Student: A lysine on one strand of our target, an HPr family phosphocarrier protein from Bacillus, is modelled pairing with aspartates of an antibody Fv.

The target sequence is MKVIQSKTLTYKEPINLEKINEFFNKIKSYQFNLFLSKQGLLTNGKTLASLVSFFLILKQGDSFMLILEGKDANQALESFLDFF

The starting Fv is VH: QVKLVESGGGVVQPGRSLRLSCEASGFTFGNYVLHWVRQAPGKGLEWVAVIFQIGDLKYYADSVKGRFTISRDNSKNTVFMQMDSLRAEDTAVYYCHRFLFENNLALDYWGQGTLVTVSS VL: DIQMTQSPSTLSASVGDRVTITCRASQFIDHNLAWYQQKPGKAPKLLIYKASTLQSGVPSRFSGSGSETHFTLTISSLQPDDVATYYCQEYDSFFGTFGQGTKVEIK

This is the structural model for those sequences.
């Protein structure tokens, strides 16, 4: 059964490349799709390049949505929130 | 300027079908999640369906699941909703929407909607 | 699923009155709440987002406050143009649940 879990976050502290890489590697350990959205513009988190591109355009104080879709989404959301 | 124009509504009998269209302009359509939201006469707003940017993921409200199908054609900047087995409770104005959750860019993301009336 | 409960369902007030509408969320949604105004036959119009940030072009008599689960929309001095139905919407989750609406009338 596929599930969507999501949370709208404030980009308080810029995430550096090391943290983005940790974020990416954590995604790979689960069986779900991860998306990041700003103002409805959706970025797929399946590649490191797409994650780097997303975080490069965010400014401190911007809102964005973290979206987990599929198996494991329920168990995983809170642990991804820790990156922010 | 972001513009969303819904069409395809009409009056139909229960059990019949309708196909709604929503043409979009003023933004890079293929990069956005699109929603359908409806409002029954004198009632509040109800989310109906969502489609992700390439059409690979679709989700529906329980009240329409199995009867409605959302789709999109990014080459035409258009999102569709095929509505089968229509019921009286599907009577509503249907809006397509690109939700915006931040800052001062949001005002024009609602169209005028298209009215669907299902009556015996 | 997040449930949004508005109160009151209908509100009658005189021109110049201070009007307050409340919206409660069934779970914590931080400040991820928007308020809309809808007049008959028209699409909703965004008034406030992030609980308290006024959308461009919206009169300053409108204000929003609250966080977590309890939110208010206030009209400091009701005007005839403010007769409408008002909706809250959470956008903490992907589906963006609306409140059931509050109809504001002039008595």
């Amino acid at each position: 059964m596929k599930v969507i879990q999501s949370k709208t976050l404030t980009y308080k502290e810029p995430i550096n490349l090391e943290k983005i890489n940790e974020f990416f590697n954590k995604i790979k350990s689960y069986q779900f799709n991860l998306f990041l959205s700003k103002q409805g513009l959706l970025t797929n988190g399946k590649t490191l390049a797409s994650l780097v591109s997303f975080f490069l355009i965010l400014k401190q104080g911007d809102s964005f949505m973290l979206i987990l879709e599929g198996k494991d989404a329920n168990q995983a959301l809170e642990s991804f929130l820790d990156f922010f | 300027q972001v513009k969303l124009v819904e069409s395809g509504g009409g009056v139909v009998q229960p059990g019949r079908s309708l196909r709604l269209s929503c043409e979009a302009s003023g933004f890079t359509f293929g990069n956005y999640v699109l929603h359908w939201v409806r409002q029954a006469p004198g009632k509040g707003l109800e989310w109906v369906a969502v489609i992700f940017q390439i059409g690979d993921l679709k989700y529906y409200a329980d009240s329409v699941k199995g009867r409605f199908t959302i789709s999109r054609d990014n080459s035409k900047n258009t999102v569709f909703m095929q509505m089968d087995s229509l019921r009286a409770e599907d009577t509503a104005v249907y809006y397509c929407h690109r939700f915006l959750f931040e800052n001062n860019l949001a005002l024009d993301y609602w169209g005028q909607g298209t009215l669907v009336t299902v009556s015996s | 699923d997040i449930q949004m409960t508005q109160s009151p369902s209908t509100l009658s007030a005189s021109v110049g009155d201070r009007v307050t509408i409340t919206c409660r969320a069934s779970q914590f949604i931080d400040h991820n709440l928007a308020w809309y105004q809808q007049k008959p036959g028209k699409a909703p119009k965004l008034l406030i987002y992030k609980a308290s940030t006024l959308q461009s072009g919206v009169p300053s008599r409108f204000s929003g406050s609250g966080s977590e689960t309890h939110f208010t929309l206030t009209i400091s001095s009701l005007q005839p143009d403010d007769v409408a139905t008002y909706y809250c919407q959470e956008y903490d989750s992907f589906f963006g649940t609306f409140g059931q609406g509050t109809k504001v009338e002039i008595k």

How does the rest fit?

Tutor: The structures and binding effects here all come from computation and are not experimental findings. Numbering is sequential along each chain; antibody residues carry VH or VL, and the others belong to the target. That lysine is K7, and VL lies along its strand, around S6 and T8. VH covers Q39 to L42 and reaches across to I4 and E69. Each trial is compared with the baseline, the best design so far.

Student: What happens with VH N31Y and VL N32G together?

Tutor: Predicted affinity is far lower, so neither stays. VH N31 rests against L41 and shares a backbone hydrogen bond with L42, while VL N32 hydrogen-bonds to the T8 backbone. The variant has no reliable pose, and either the added bulk or the missing amide could be responsible.

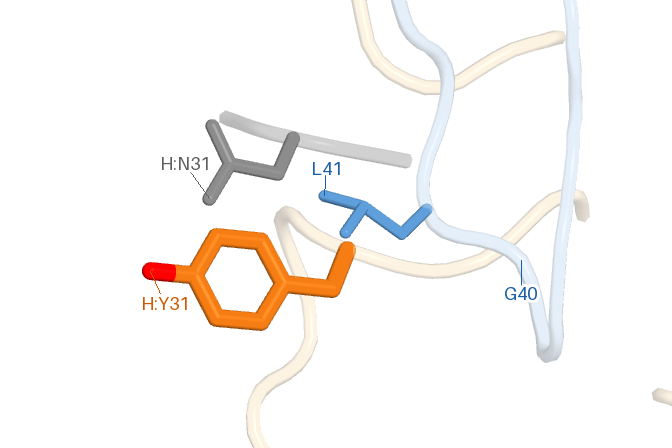
VH N31Y near target G40 and L41, with the old side chain gray, the new one orange and target residues blue. Throughout, dashed lines are the polar contacts of just the one model drawn; a bond that most other predictions lack is treated as absent in the text.

Student: And VH Y59K?

Tutor: Predicted affinity decreases sharply, and the starting design remains the baseline. The tyrosine lies against I4 and hydrogen-bonds to E69. Lysine might seem a natural partner for that glutamate, but no dependable pose emerges. A flexible, charged chain probably cannot replace the ring.

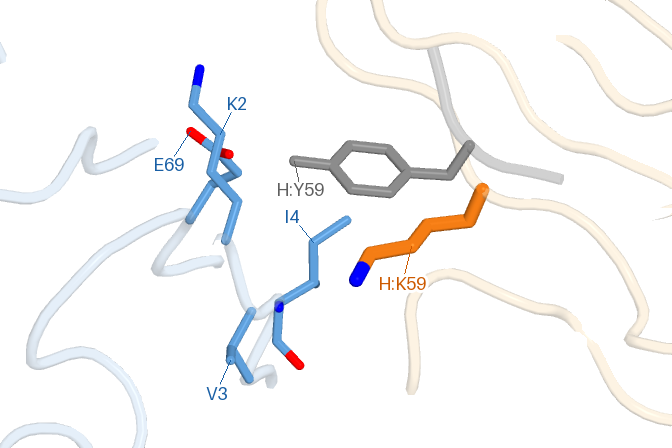
VH Y59K laid onto the earlier design's pose, with target K2, V3, I4 and E69.

Student: What about VH V33E?

Tutor: Predicted affinity is higher, making this the new baseline. Valine contacts L42, whereas glutamate sits against G40, and the pose shifts. VH Q53 gains a backbone hydrogen bond with G40, VH F52 moves from F35 to I67, and VH L57 trades E69 for L42. With no salt bridge from the glutamate, the benefit may come from this reseating.

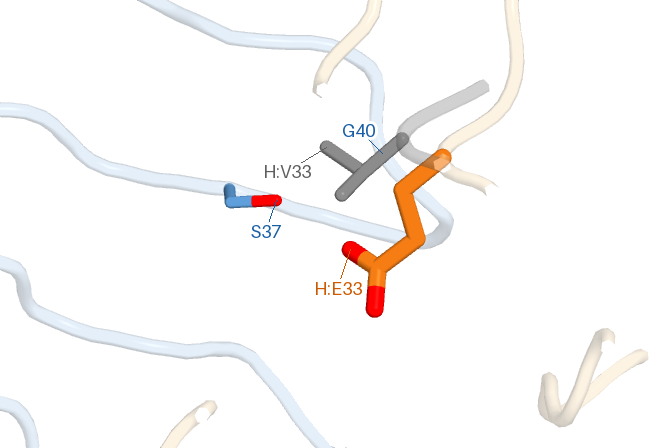
VH V33E beside target S37 and G40, with the old binder laid onto the new pose.

Student: How does VH Y59T do?

Tutor: It lowers predicted affinity and is dropped. Tyrosine still leans on I4 in the shifted pose, but threonine hardly reaches it. Hydrogen bonds from VH Q53 to G40 and VH F101 to Q39 also disappear. Threonine offers a hydroxyl but seems too short.

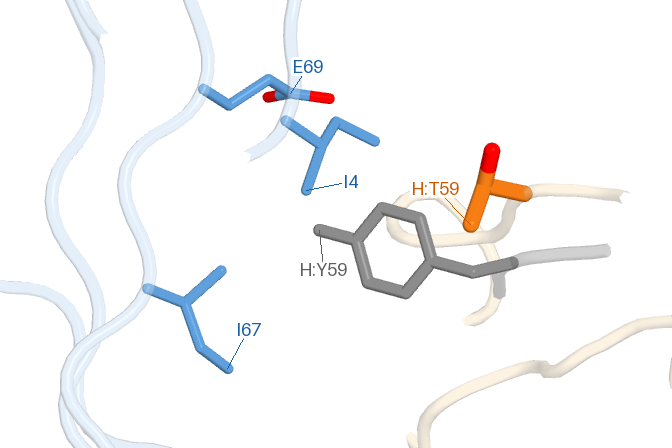
VH Y59T with target I4, I67 and E69.

Student: What does VH I54V do?

Tutor: Predicted affinity is essentially unchanged, so isoleucine stays. It only grazes L42, and the smaller valine makes no lasting contact, while VH Q53 gains a hydrogen bond to the L42 backbone. Trimming such a marginal contact apparently costs little.

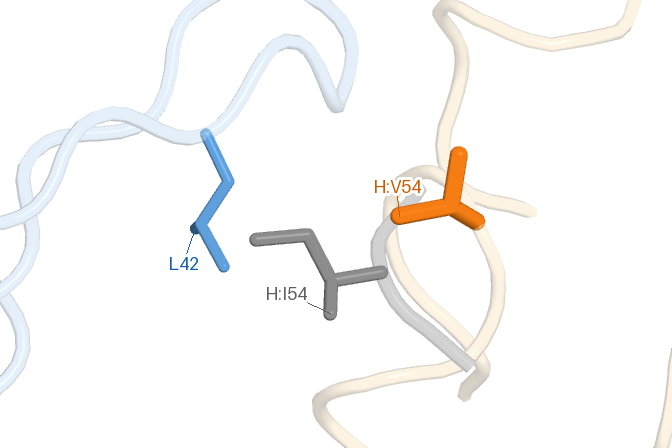
VH I54V near target L42.

Student: And VH L100F?

Tutor: Predicted affinity holds about level, and the baseline keeps leucine. Both side chains rest against Q39, and the bond from VH Q53 to L42 appears here too. The ring finds no new partner, which may explain why it adds nothing.

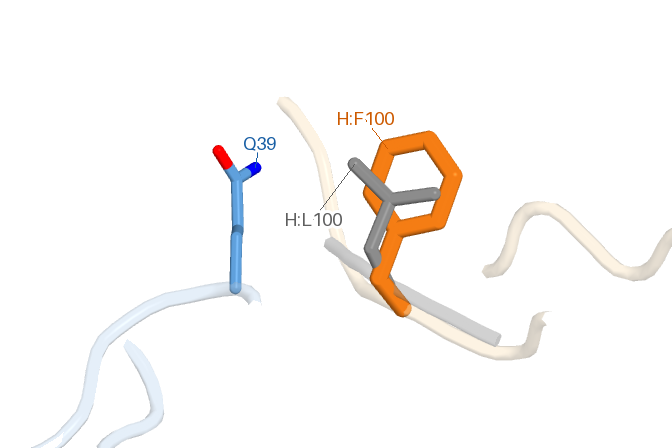
VH L100F beside target Q39.

Student: What comes of VH E102D with VL S93T?

Tutor: Predicted affinity increases, and both enter the baseline. The glutamate merely brushes Q39. The shorter aspartate forms a salt bridge with K38 and hydrogen-bonds to Q39 and the S63 backbone, although it approaches the similarly charged D62. VL T93, like the serine, only skims S6, T8 and M65. Elsewhere, VH Y59 regains its bond to E69 and VH N103 meets G61. The contacts point toward the aspartate, but this trial cannot divide the credit.

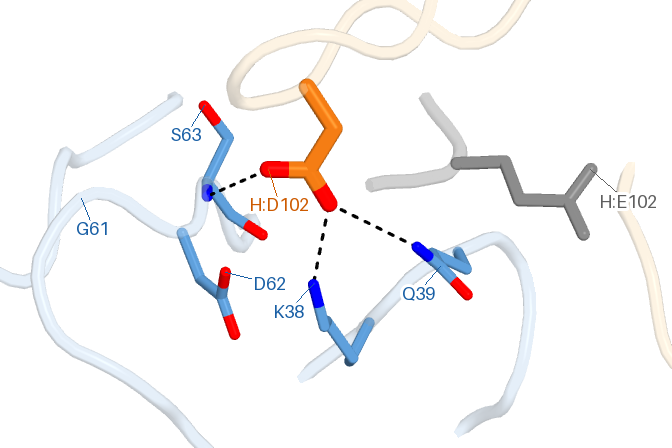
VH E102D with target K38, Q39, G61, D62 and S63, the old binder laid onto the new pose.

Student: How about VL F94L?

Tutor: Predicted affinity is higher, and leucine is carried forward. It keeps phenylalanine's backbone hydrogen bond to S6 and its packing with S6, M65 and I67, but no longer touches I4. A lost contact does not explain a gain; perhaps the smaller hydrophobic side chain fits this patch more comfortably.

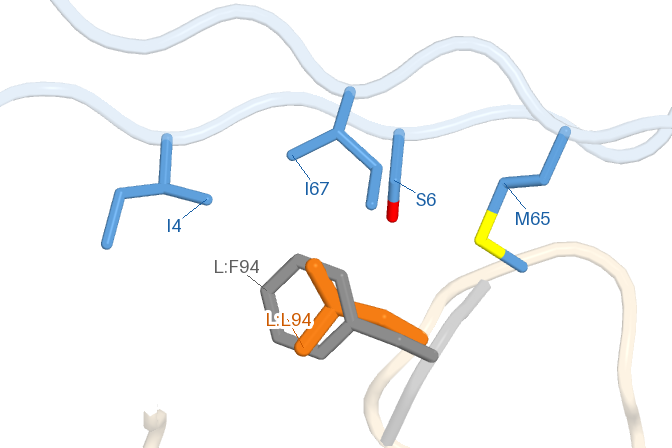
VL F94L among target I4, S6, M65 and I67.

Student: What if VH N103G is paired with VL D92N?

Tutor: Predicted affinity decreases, so both are discarded. VL N92 preserves the hydrogen bonds with T8, but the aspartate's salt bridge to K7 becomes an ordinary hydrogen bond. Glycine at VH 103 gives up most of the contact with G61 and may loosen the loop. Either loss could matter.

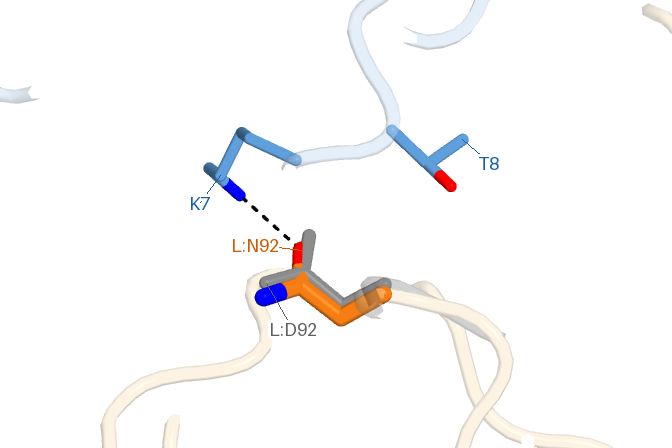
VL D92N beside target K7 and T8.

Student: And VL F28L with VL D92Q?

Tutor: Predicted affinity is much lower, and the baseline stands. VL Q92 holds on to T8 but loses both the packing and the salt bridge with K7, while VL L28 loses phenylalanine's faint contact there. The salt bridge from VL D30 to K7 goes too, as does the bond from VH D102 to Q39. Leaving K7 without acidic partners is a plausible cause, though neither change is isolated.

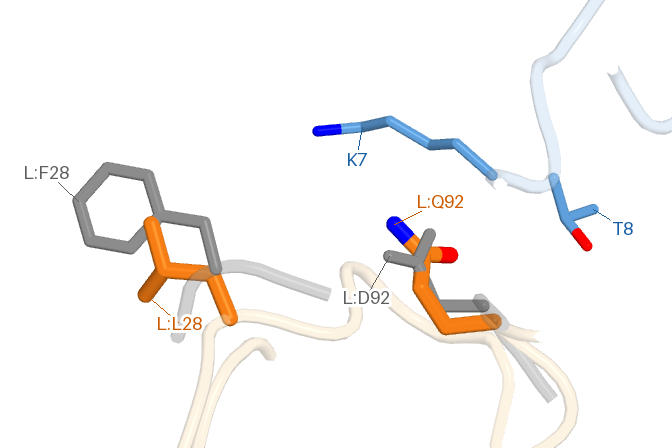
VL D92Q and VL F28L with target K7 and T8.

Student: What is the result of VH F101L?

Tutor: Predicted affinity stays about the same, and phenylalanine remains. Its ring is only marginally in contact with S63. Leucine settles against S63 and makes a backbone hydrogen bond to Q39, but VH D102 loses its bonds to K38 and S63, and VH Y59 leaves I67. Gains and losses may cancel.

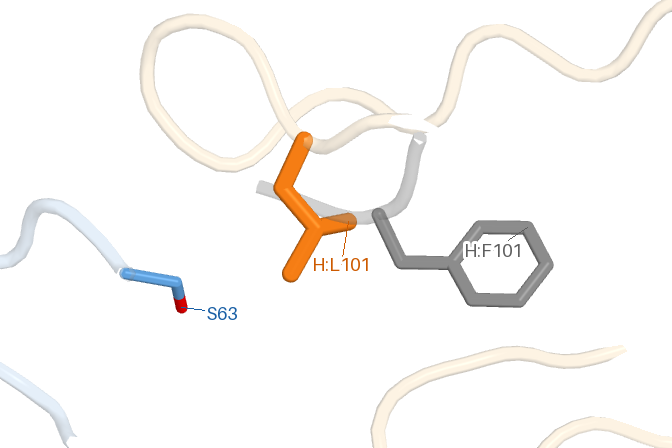
VH F101L near target S63.

Student: And VH D102W?

Tutor: Predicted affinity is lower, so aspartate is retained. Tryptophan still hydrogen-bonds to Q39 and escapes the like charge of D62, but gives up K38 and S63. New contacts from VH Y32 to G40 and L41 evidently do not compensate. This polar spot probably suits a compact side chain.

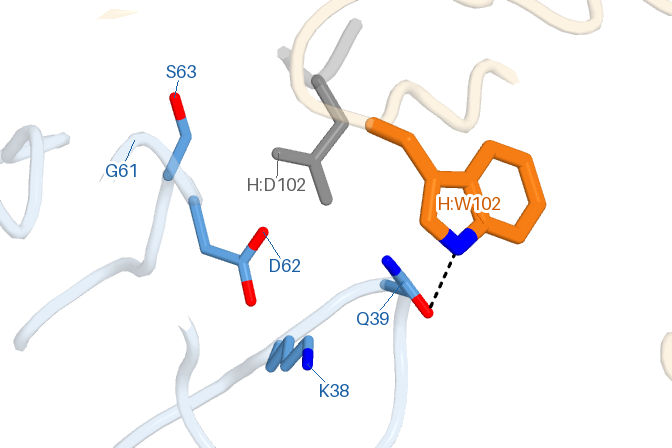
VH D102W with target K38, Q39, G61, D62 and S63.

Student: How do VH Y32N and VH F52W fare together?

Tutor: Predicted affinity increases, and the pair joins the baseline. VH Y32 has no stable contact by this stage, whereas asparagine hydrogen-bonds to the Q39 backbone and fits against G40 and L41. Tryptophan keeps phenylalanine's packing with L42 and I67 and adds a hydrogen bond to S37, something its ring NH allows. VH E33 also gains a backbone bond with G40. Either change could drive the gain. VH D102 moves away from K38, D62 and S63, so its salt bridge looks dispensable.

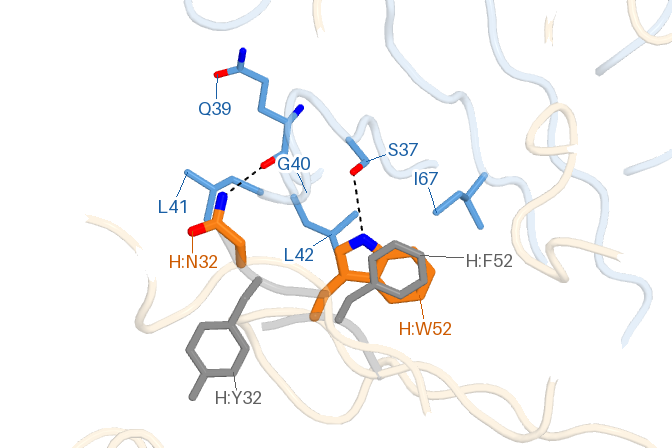
VH F52W and VH Y32N with target S37, Q39, G40, L41, L42 and I67.

Student: What about VH Y59V with VL D30V?

Tutor: Predicted affinity decreases, and neither is kept. VH Y59 spans I4, I67 and E69, while valine scarcely touches even I4. VL V30 cannot form the salt bridge with K7. VH N32 and VH E33 also lose their bonds to Q39 and G40, although VH N31 picks up G40. Both changed sites lose contacts, so the blame may be shared.

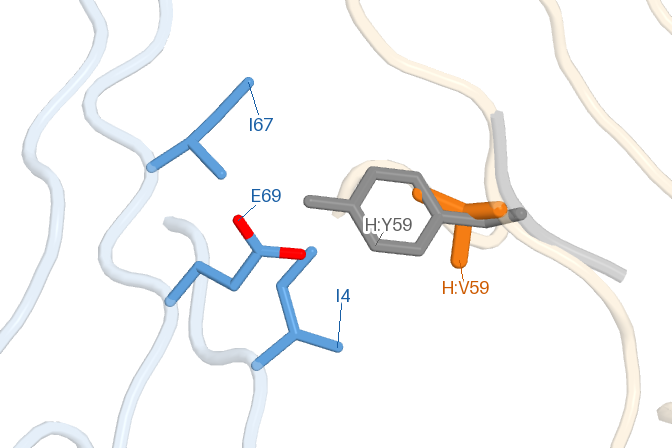
VH Y59V with target I4, I67 and E69.

Student: And VH Y59E with VL L94T?

Tutor: Predicted affinity is far lower, leaving the baseline as it is. Glutamate touches I4 but loses I67 and E69, which may repel it. Threonine keeps the backbone bond to S6 and the M65 contact but loses I67. VH N32 and VH E33 again let go of their bonds to Q39 and G40, and VH D102 regains K38 without rescuing the design. Uncovering I67 from both sides may be costly, though the changes cannot be separated.

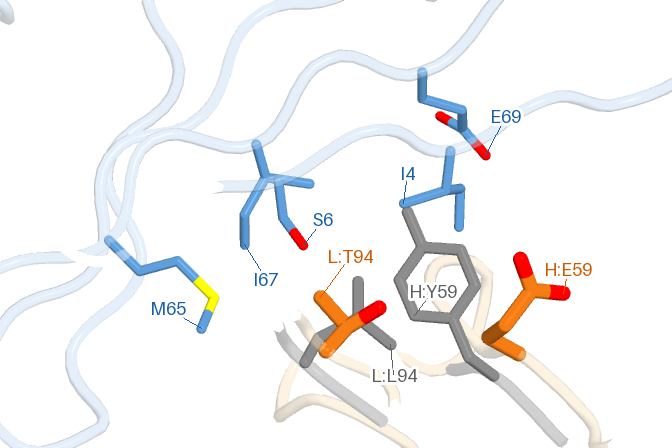
VL L94T and VH Y59E with target I4, S6, M65, I67 and E69.

Student: Which design is best overall?

Tutor: The one combining VH Y32N, V33E, F52W and E102D with VL S93T and F94L. Its predicted affinity is far higher than the starting design's, and its interface is modelled with confidence.

Its sequence is VH: QVKLVESGGGVVQPGRSLRLSCEASGFTFGNNELHWVRQAPGKGLEWVAVIWQIGDLKYYADSVKGRFTISRDNSKNTVFMQMDSLRAEDTAVYYCHRFLFDNNLALDYWGQGTLVTVSS VL: DIQMTQSPSTLSASVGDRVTITCRASQFIDHNLAWYQQKPGKAPKLLIYKASTLQSGVPSRFSGSGSETHFTLTISSLQPDDVATYYCQEYDTLFGTFGQGTKVEIK

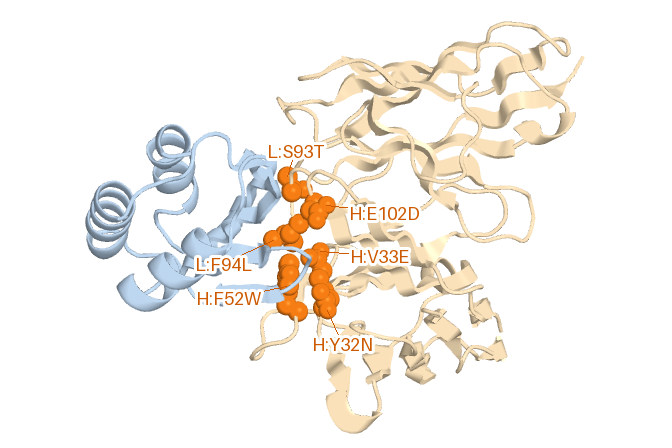
The whole final complex, with the target pale blue, the binder pale orange and side chains that differ from the start as orange spheres.

Student: So what does this target want from a binder?

Tutor: The predictions favor backbone hydrogen bonds to S6 and T8, with the acidic VL D30 and VL D92 flanking K7. For the hydrophobic patch, they favor VL L94 on M65 and I67, and VH Y59 reaching across I4 and I67 to E69. Around S37 to L42, they favor the polar VH N32 and VH E33 against the loop, with the aromatic VH W52 covering L42 and bonding to S37. Beside Q39, the compact VH D102 is preferred. Several of these preferences rest on paired changes, so individual contributions remain uncertain.

The changes tried at VH 54, 100 and 101 make little predicted difference. The predictions argue against short or charged replacements for VH Y59, tryptophan at VH 102, removing the acids around K7, and combining VH N31Y with VL N32G.